The target is large ribosomal subunit protein bL9 from Buchnera aphidicola.

Target sequence: MKVILISKVYNIGLIGDEVEVNAGYARNFLIPSGKAVIANKKNLDILHEQRKQKAQESYNKFVLSKAKAEKIKSLQPIIIFSKSGEGGKLFGSIGIRDIIKSIRILGIKLNKSDFKLPSGTLRTIGEHVVLFNPHKDVCENITLKIVSER

Starting minibinder: YREYLSAVQTLMNASKDPEYRRRLRATERLVRRLRRMERRGASARRRERAIDRIERRIQQLLQLLEQIQAAEAQ

All structures here are computed, and every effect on binding is a prediction that no experiment has tested.

Q: The starting binder is our template, the best design so far, though the model cannot place it reliably on the target. What does Ser6→Glu + Leu11→Glu, in its first helix, do?

A: It is predicted to diminish binding. This design has no dependable placement either, so contacts cannot say why.

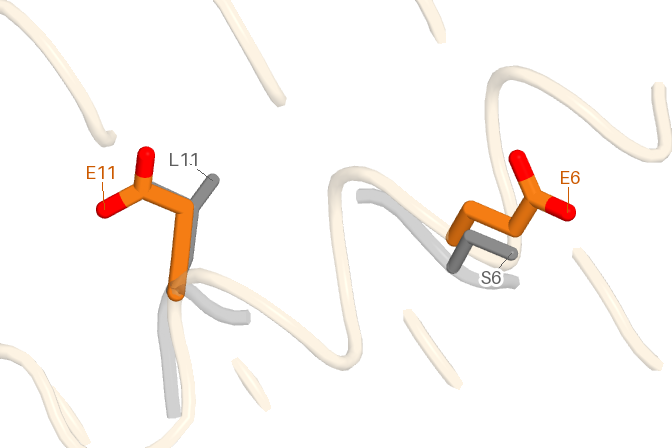
Ser6→Glu + Leu11→Glu, with old side chains gray and new ones orange; target residues, blue in close-ups, are too distant to draw here. Each close-up shows one of several predicted models, with close polar atoms joined by dashes; the text follows the consensus of the predictions, so the two can differ.

Q: What about Arg35→Glu + Gln59→Met, in the binder's second and third helices, where neither has an established partner?

A: Predicted binding is essentially unchanged. The placement remains uncertain, and the template stays.

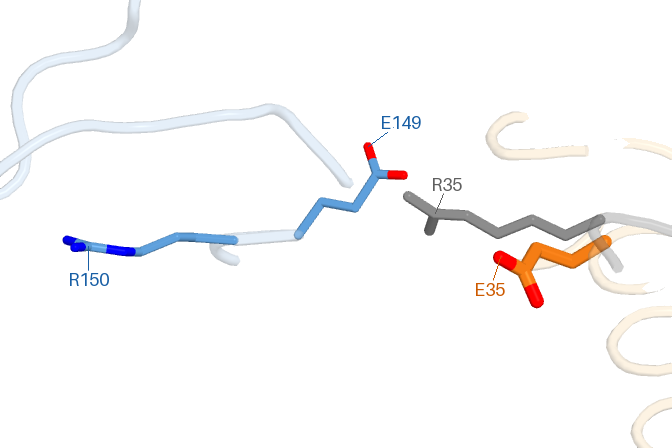
Arg35→Glu, with target Glu149 and Arg150.

Q: How does Ser6→Trp + Arg35→Asn + Gln59→Met, one mutation per helix, compare?

A: By the model, it is less likely to bind. There is still no trustworthy interface to interpret.

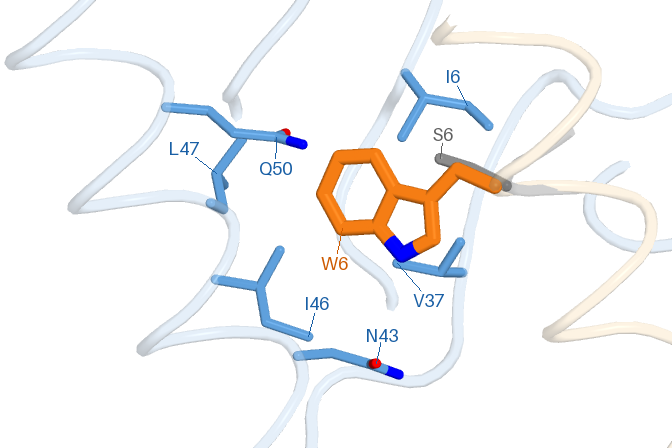
Ser6→Trp, with target residues including Val37, Ile46 and Leu47.

Q: Binder Ala7 and Thr10 lie about a helical turn apart. What happens with Ala7→Met + Thr10→Asn?

A: The pair is predicted to destabilize the complex, for reasons the uncertain structure leaves open.

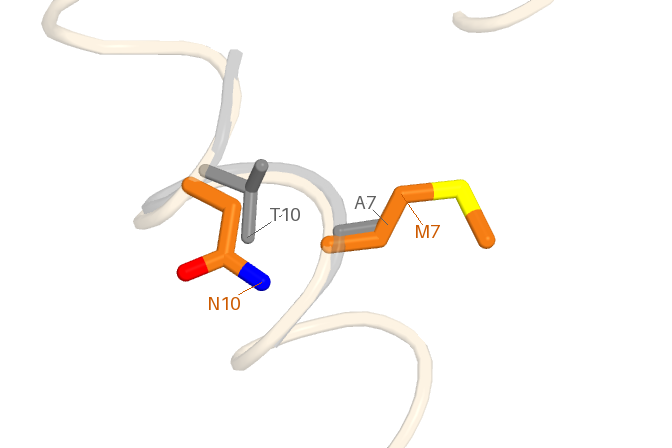
Ala7→Met + Thr10→Asn, with no target residue near enough to draw.

Q: Suppose the first helix gains a positive charge and the third a polar group, through Ser6→Lys + Ile58→Thr?

A: Binding is expected to weaken, and again no clear binding mode emerges.

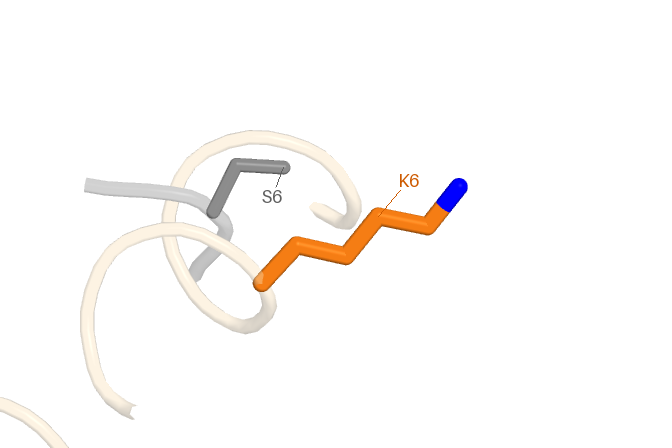
Ser6→Lys, with no target residue within drawing range.

Q: And two hydrophobic side chains in the first helix, Ser6→Trp + Gln9→Leu?

A: These are predicted to diminish binding, with no reliable contacts to explain it. The starting sequence remains the template.

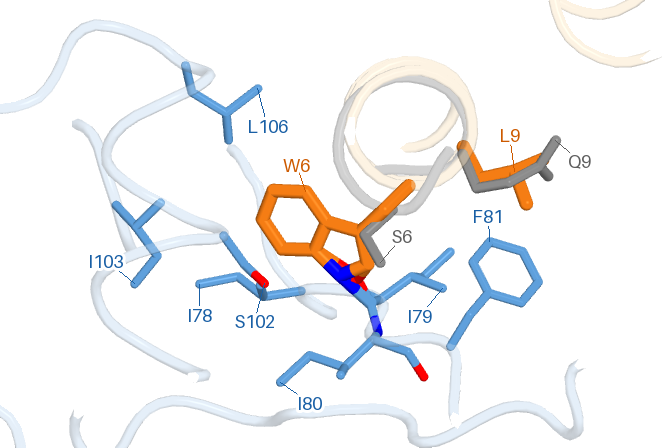
Ser6→Trp + Gln9→Leu, with target residues including Ile79, Phe81 and Ser102.

Q: What does Ser6→Asn + Gln69→Arg, near opposite ends of the binder's chain, do?

A: It is predicted to bind more tightly and becomes the template. The binder now has a defined site. Its Asn6 rests against target Ile79 and Ile80 and hydrogen-bonds to Ser102 and the backbone of Phe81. Its Arg69 lies against target Ser74, bonding to both side chain and backbone. Asparagine's amide can donate and accept hydrogen bonds, which probably suits the exposed target strand, but either mutation could drive the gain.

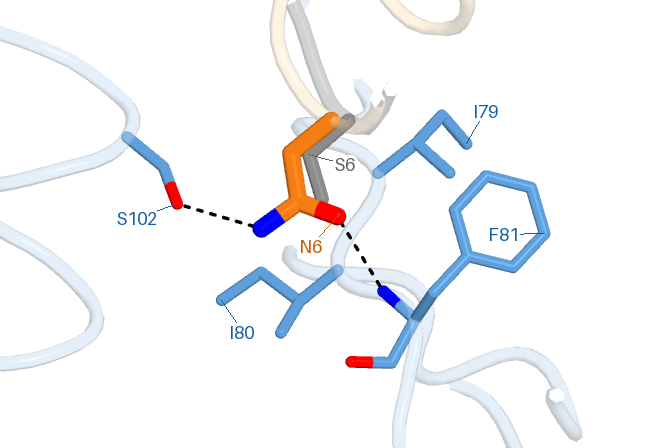
Ser6→Asn, with target Ile79, Ile80, Phe81 and Ser102.

Q: Binder Thr10 sits against target Leu75 and Ile78 and hydrogen-bonds to the Ile79 backbone, while binder Leu65 grazes Leu75. What follows from Thr10→Gly + Leu65→Lys?

A: Predicted binding is much weaker, and the defined placement is lost. Glycine lacks threonine's hydroxyl and methyl groups and tends to loosen helices, a plausible cause, though the lysine may contribute.

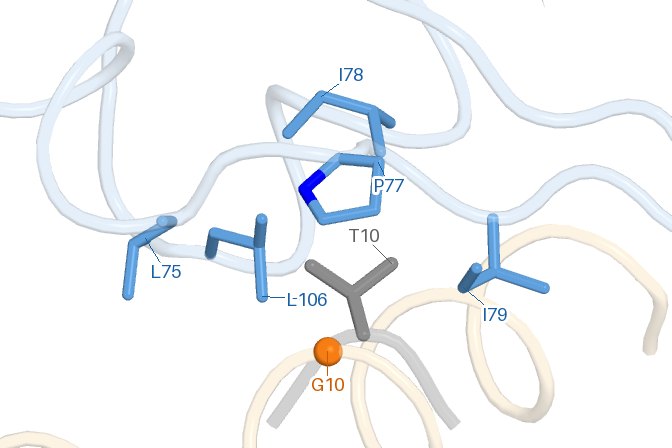
Thr10→Gly overlaid on the template's pose, with target residues including Leu75, Ile78 and Ile79.

Q: Binder Arg2 leans on target Phe81 and forms a salt bridge with Glu149, and binder Ala14 just reaches target Leu75. How does Arg2→Asn + Ala14→Tyr fare?

A: The model finds it far less likely to bind and cannot position it reliably. Neutral asparagine cannot keep the salt bridge, and tyrosine may be too bulky beside Leu75.

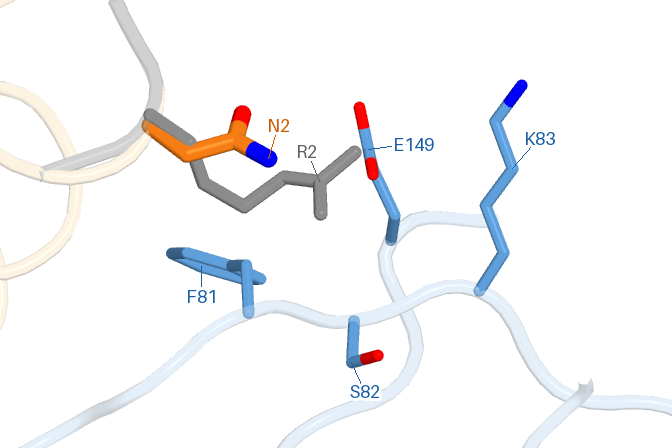
Arg2→Asn, with target Phe81, Ser82, Lys83 and Glu149.

Q: Binder Tyr4 contacts target Ile105, and binder Asn6 bonds to target Phe81 and Ser102. What about Tyr4→Met + Asn6→Val?

A: This is predicted to destabilize the complex greatly, leaving no dependable interface. Valine's side chain cannot hydrogen-bond, which may explain it, although losing the tyrosine ring could matter too.

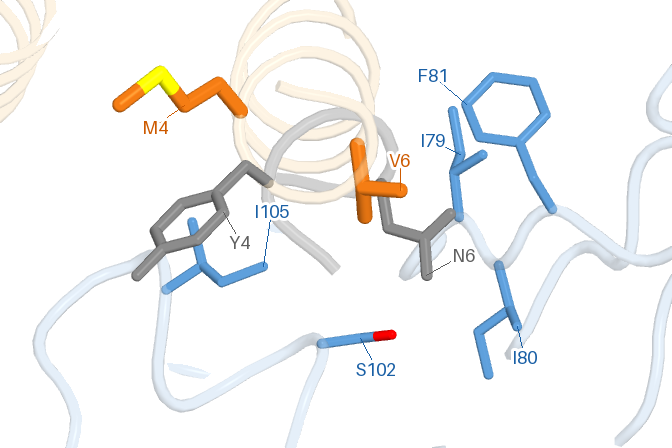
Tyr4→Met + Asn6→Val, with target residues including Phe81, Ser102 and Ile105.

Q: Binder Gln9 lies against target Ile79 and Phe81, while Tyr20, in the binder's second helix, has no consistent target partner. What does Gln9→Ala + Tyr20→Leu do?

A: It is predicted to boost binding, and both mutations join the template. Ala9 keeps the same target neighbors, and Leu20 makes no lasting contact. Small, helix-friendly alanine may suit this hydrophobic patch better than polar glutamine, but an indirect effect of Leu20 is also possible.

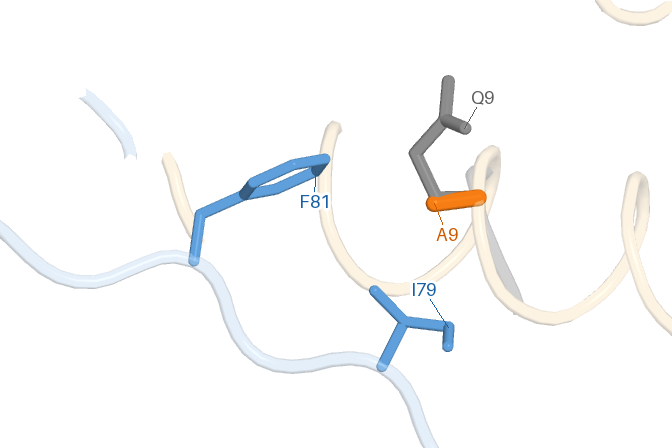
Gln9→Ala, with target Ile79 and Phe81.

Q: Binder Asn6 and Ala9 both meet the target strand at Ile79 and Phe81, whereas binder Leu64 has no regular target contact. How does Asn6→Ser + Ala9→Met + Leu64→Arg compare?

A: It is predicted to bind more weakly. Ser6 bonds to the backbone of target Ile79 and Phe81 but loses asparagine's packing and its bond to Ser102. Met9 keeps alanine's partners, and Arg64 finds none. The losses at position 6 may outweigh new packing by binder Arg2 and Leu62, though the other mutations could carry their own costs.

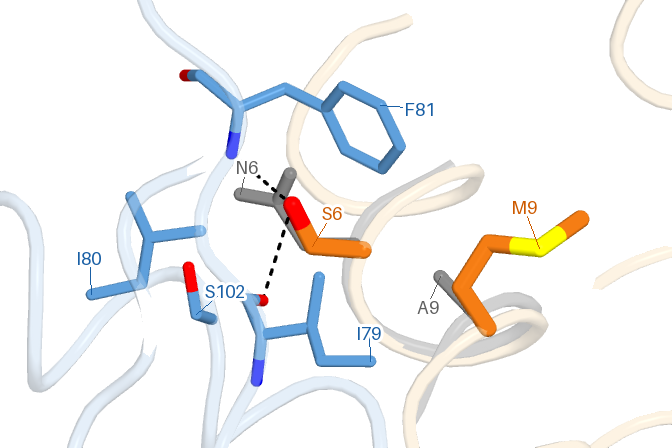
Asn6→Ser + Ala9→Met, with target Ile79, Ile80, Phe81 and Ser102.

Q: Binder Leu5 rests on target Phe81. Binder Thr10 nestles among target Leu75, Ile78 and Leu106 while bonding to the Ile79 backbone. What happens with Leu5→Val + Thr10→Tyr?

A: Predicted binding falls sharply, and the placement becomes uncertain. Tyrosine probably cannot fit threonine's niche or reproduce its bond, and shorter valine may cover Phe81 less well.

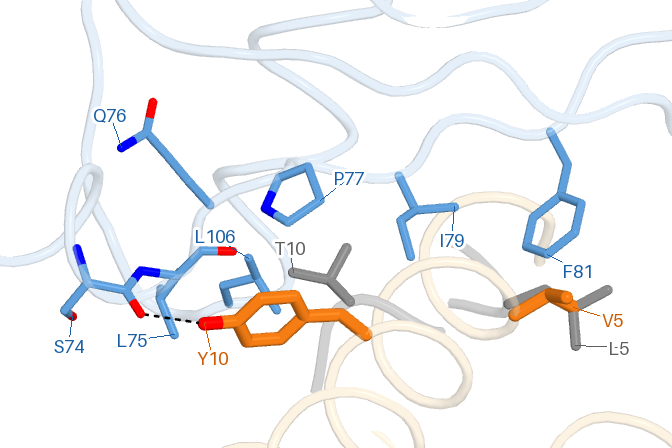
Leu5→Val + Thr10→Tyr, with target residues including Leu75, Ile79 and Phe81.

Q: Binder Tyr1 has no persistent target contact, Asn6 bonds to target Phe81 and Ser102, and Ala14 brushes target Leu75. What about Tyr1→Ala + Asn6→Ser + Ala14→Leu?

A: The trio is predicted to stabilize the complex and is carried forward. Leu14 now sits against Leu75, Ser6 keeps only the Phe81 backbone bond, and Ala1 stays free. Among other shifts, binder Glu3 gains a salt bridge to target Lys101 and binder Asn13 meets target Ile79, while binder Ala7 leaves target Leu106. Leucine's longer hydrophobic reach is a plausible source of the gain, but it is not tested alone.

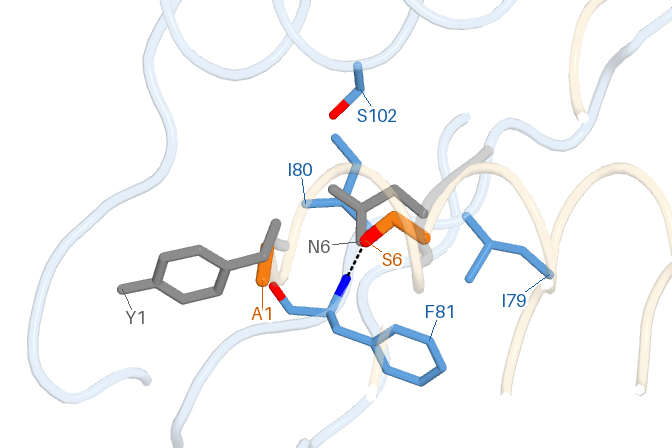
Tyr1→Ala + Asn6→Ser, with target Ile79, Ile80, Phe81 and Ser102.

Q: Binder Tyr4 touches target Ile105, Ser6 bonds to the target's Phe81 backbone, and Ala9 meets target Ile79 and Phe81. What does Tyr4→Arg + Ser6→Asp + Ala9→Leu do?

A: By the model, it is much less likely to bind, and no reliable arrangement remains. Two new charges beside largely hydrophobic surface may be costly. Charged aspartate also cannot donate a side-chain hydrogen bond, and leucine may crowd the strand.

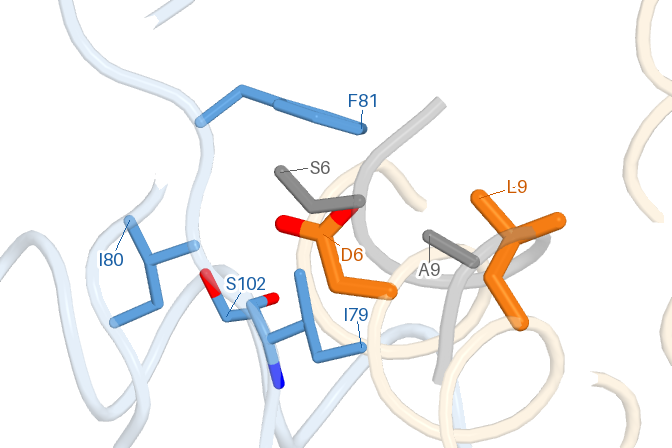
Ser6→Asp + Ala9→Leu overlaid on the template's pose, with target Ile79, Ile80, Phe81 and Ser102.

Q: Binder Ser6 and Gln59 hydrogen-bond to the target backbone at Phe81 and Ile105, respectively. How does Ser6→Asn + Gln59→Leu fare?

A: It is predicted to bind more tightly and becomes the template. Asn6 keeps the Phe81 bond and recovers its contacts with target Ile79, Ile80 and Ser102. Leu59 trades glutamine's bond for light contact with target Ile105, Leu106 and Gly107. Binder Ala7 regains Leu106, while the binder's Glu3 salt bridge and Asn13 contact disappear. Asparagine's fuller fit probably helps, though leucine may share the credit.

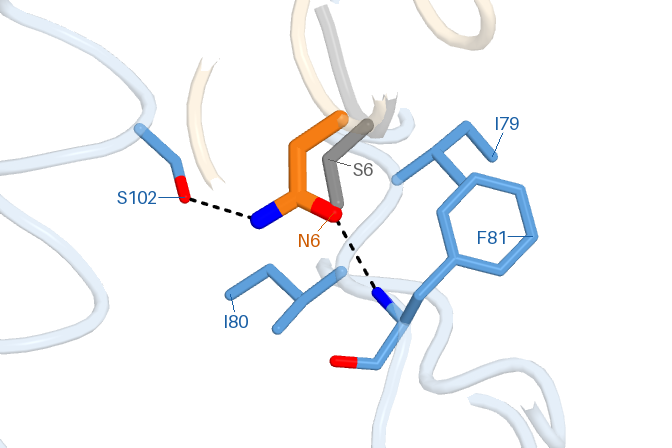
Ser6→Asn, with target Ile79, Ile80, Phe81 and Ser102.

This design is the best overall and is predicted to bind far more tightly than the start. It carries Tyr1→Ala + Ser6→Asn + Gln9→Ala + Ala14→Leu + Tyr20→Leu + Gln59→Leu + Gln69→Arg.

Final sequence: AREYLNAVATLMNLSKDPELRRRLRATERLVRRLRRMERRGASARRRERAIDRIERRILQLLQLLEQIRAAEAQ

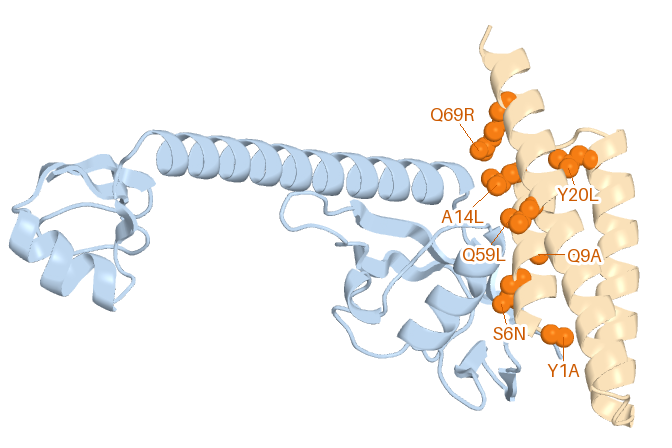
The whole final complex, with the target pale blue, the binder pale orange and side chains that differ from the start as orange spheres.

What does this target want from a binder? The mutations come in groups, so preferences at single positions are inferences. The predictions favor a first helix lying along the target strand from Ile78 to Phe81, with compact, neutral polar side chains bonding to its backbone: threonine at binder position 10 and asparagine at 6, where serine can also serve.

Around those bonds, they favor hydrophobic contact: binder Leu5 and a small Ala9 on target Phe81, Tyr4 and Ile58 on target Ile105, Ala7 and Leu11 on target Leu106, and Leu14 and Leu62 on target Leu75. Charged side chains complete the modeled interface, with binder Arg2 and Arg35 pairing with target Glu149, Glu66 with target Lys71, and Arg69 bonding to the backbone of target Ser74.

The predictions disfavor designs that put a charge, tryptophan or valine at binder position 6, leucine or methionine at 9, or tyrosine at 14, as well as those that replace Arg2, Tyr4 or Thr10.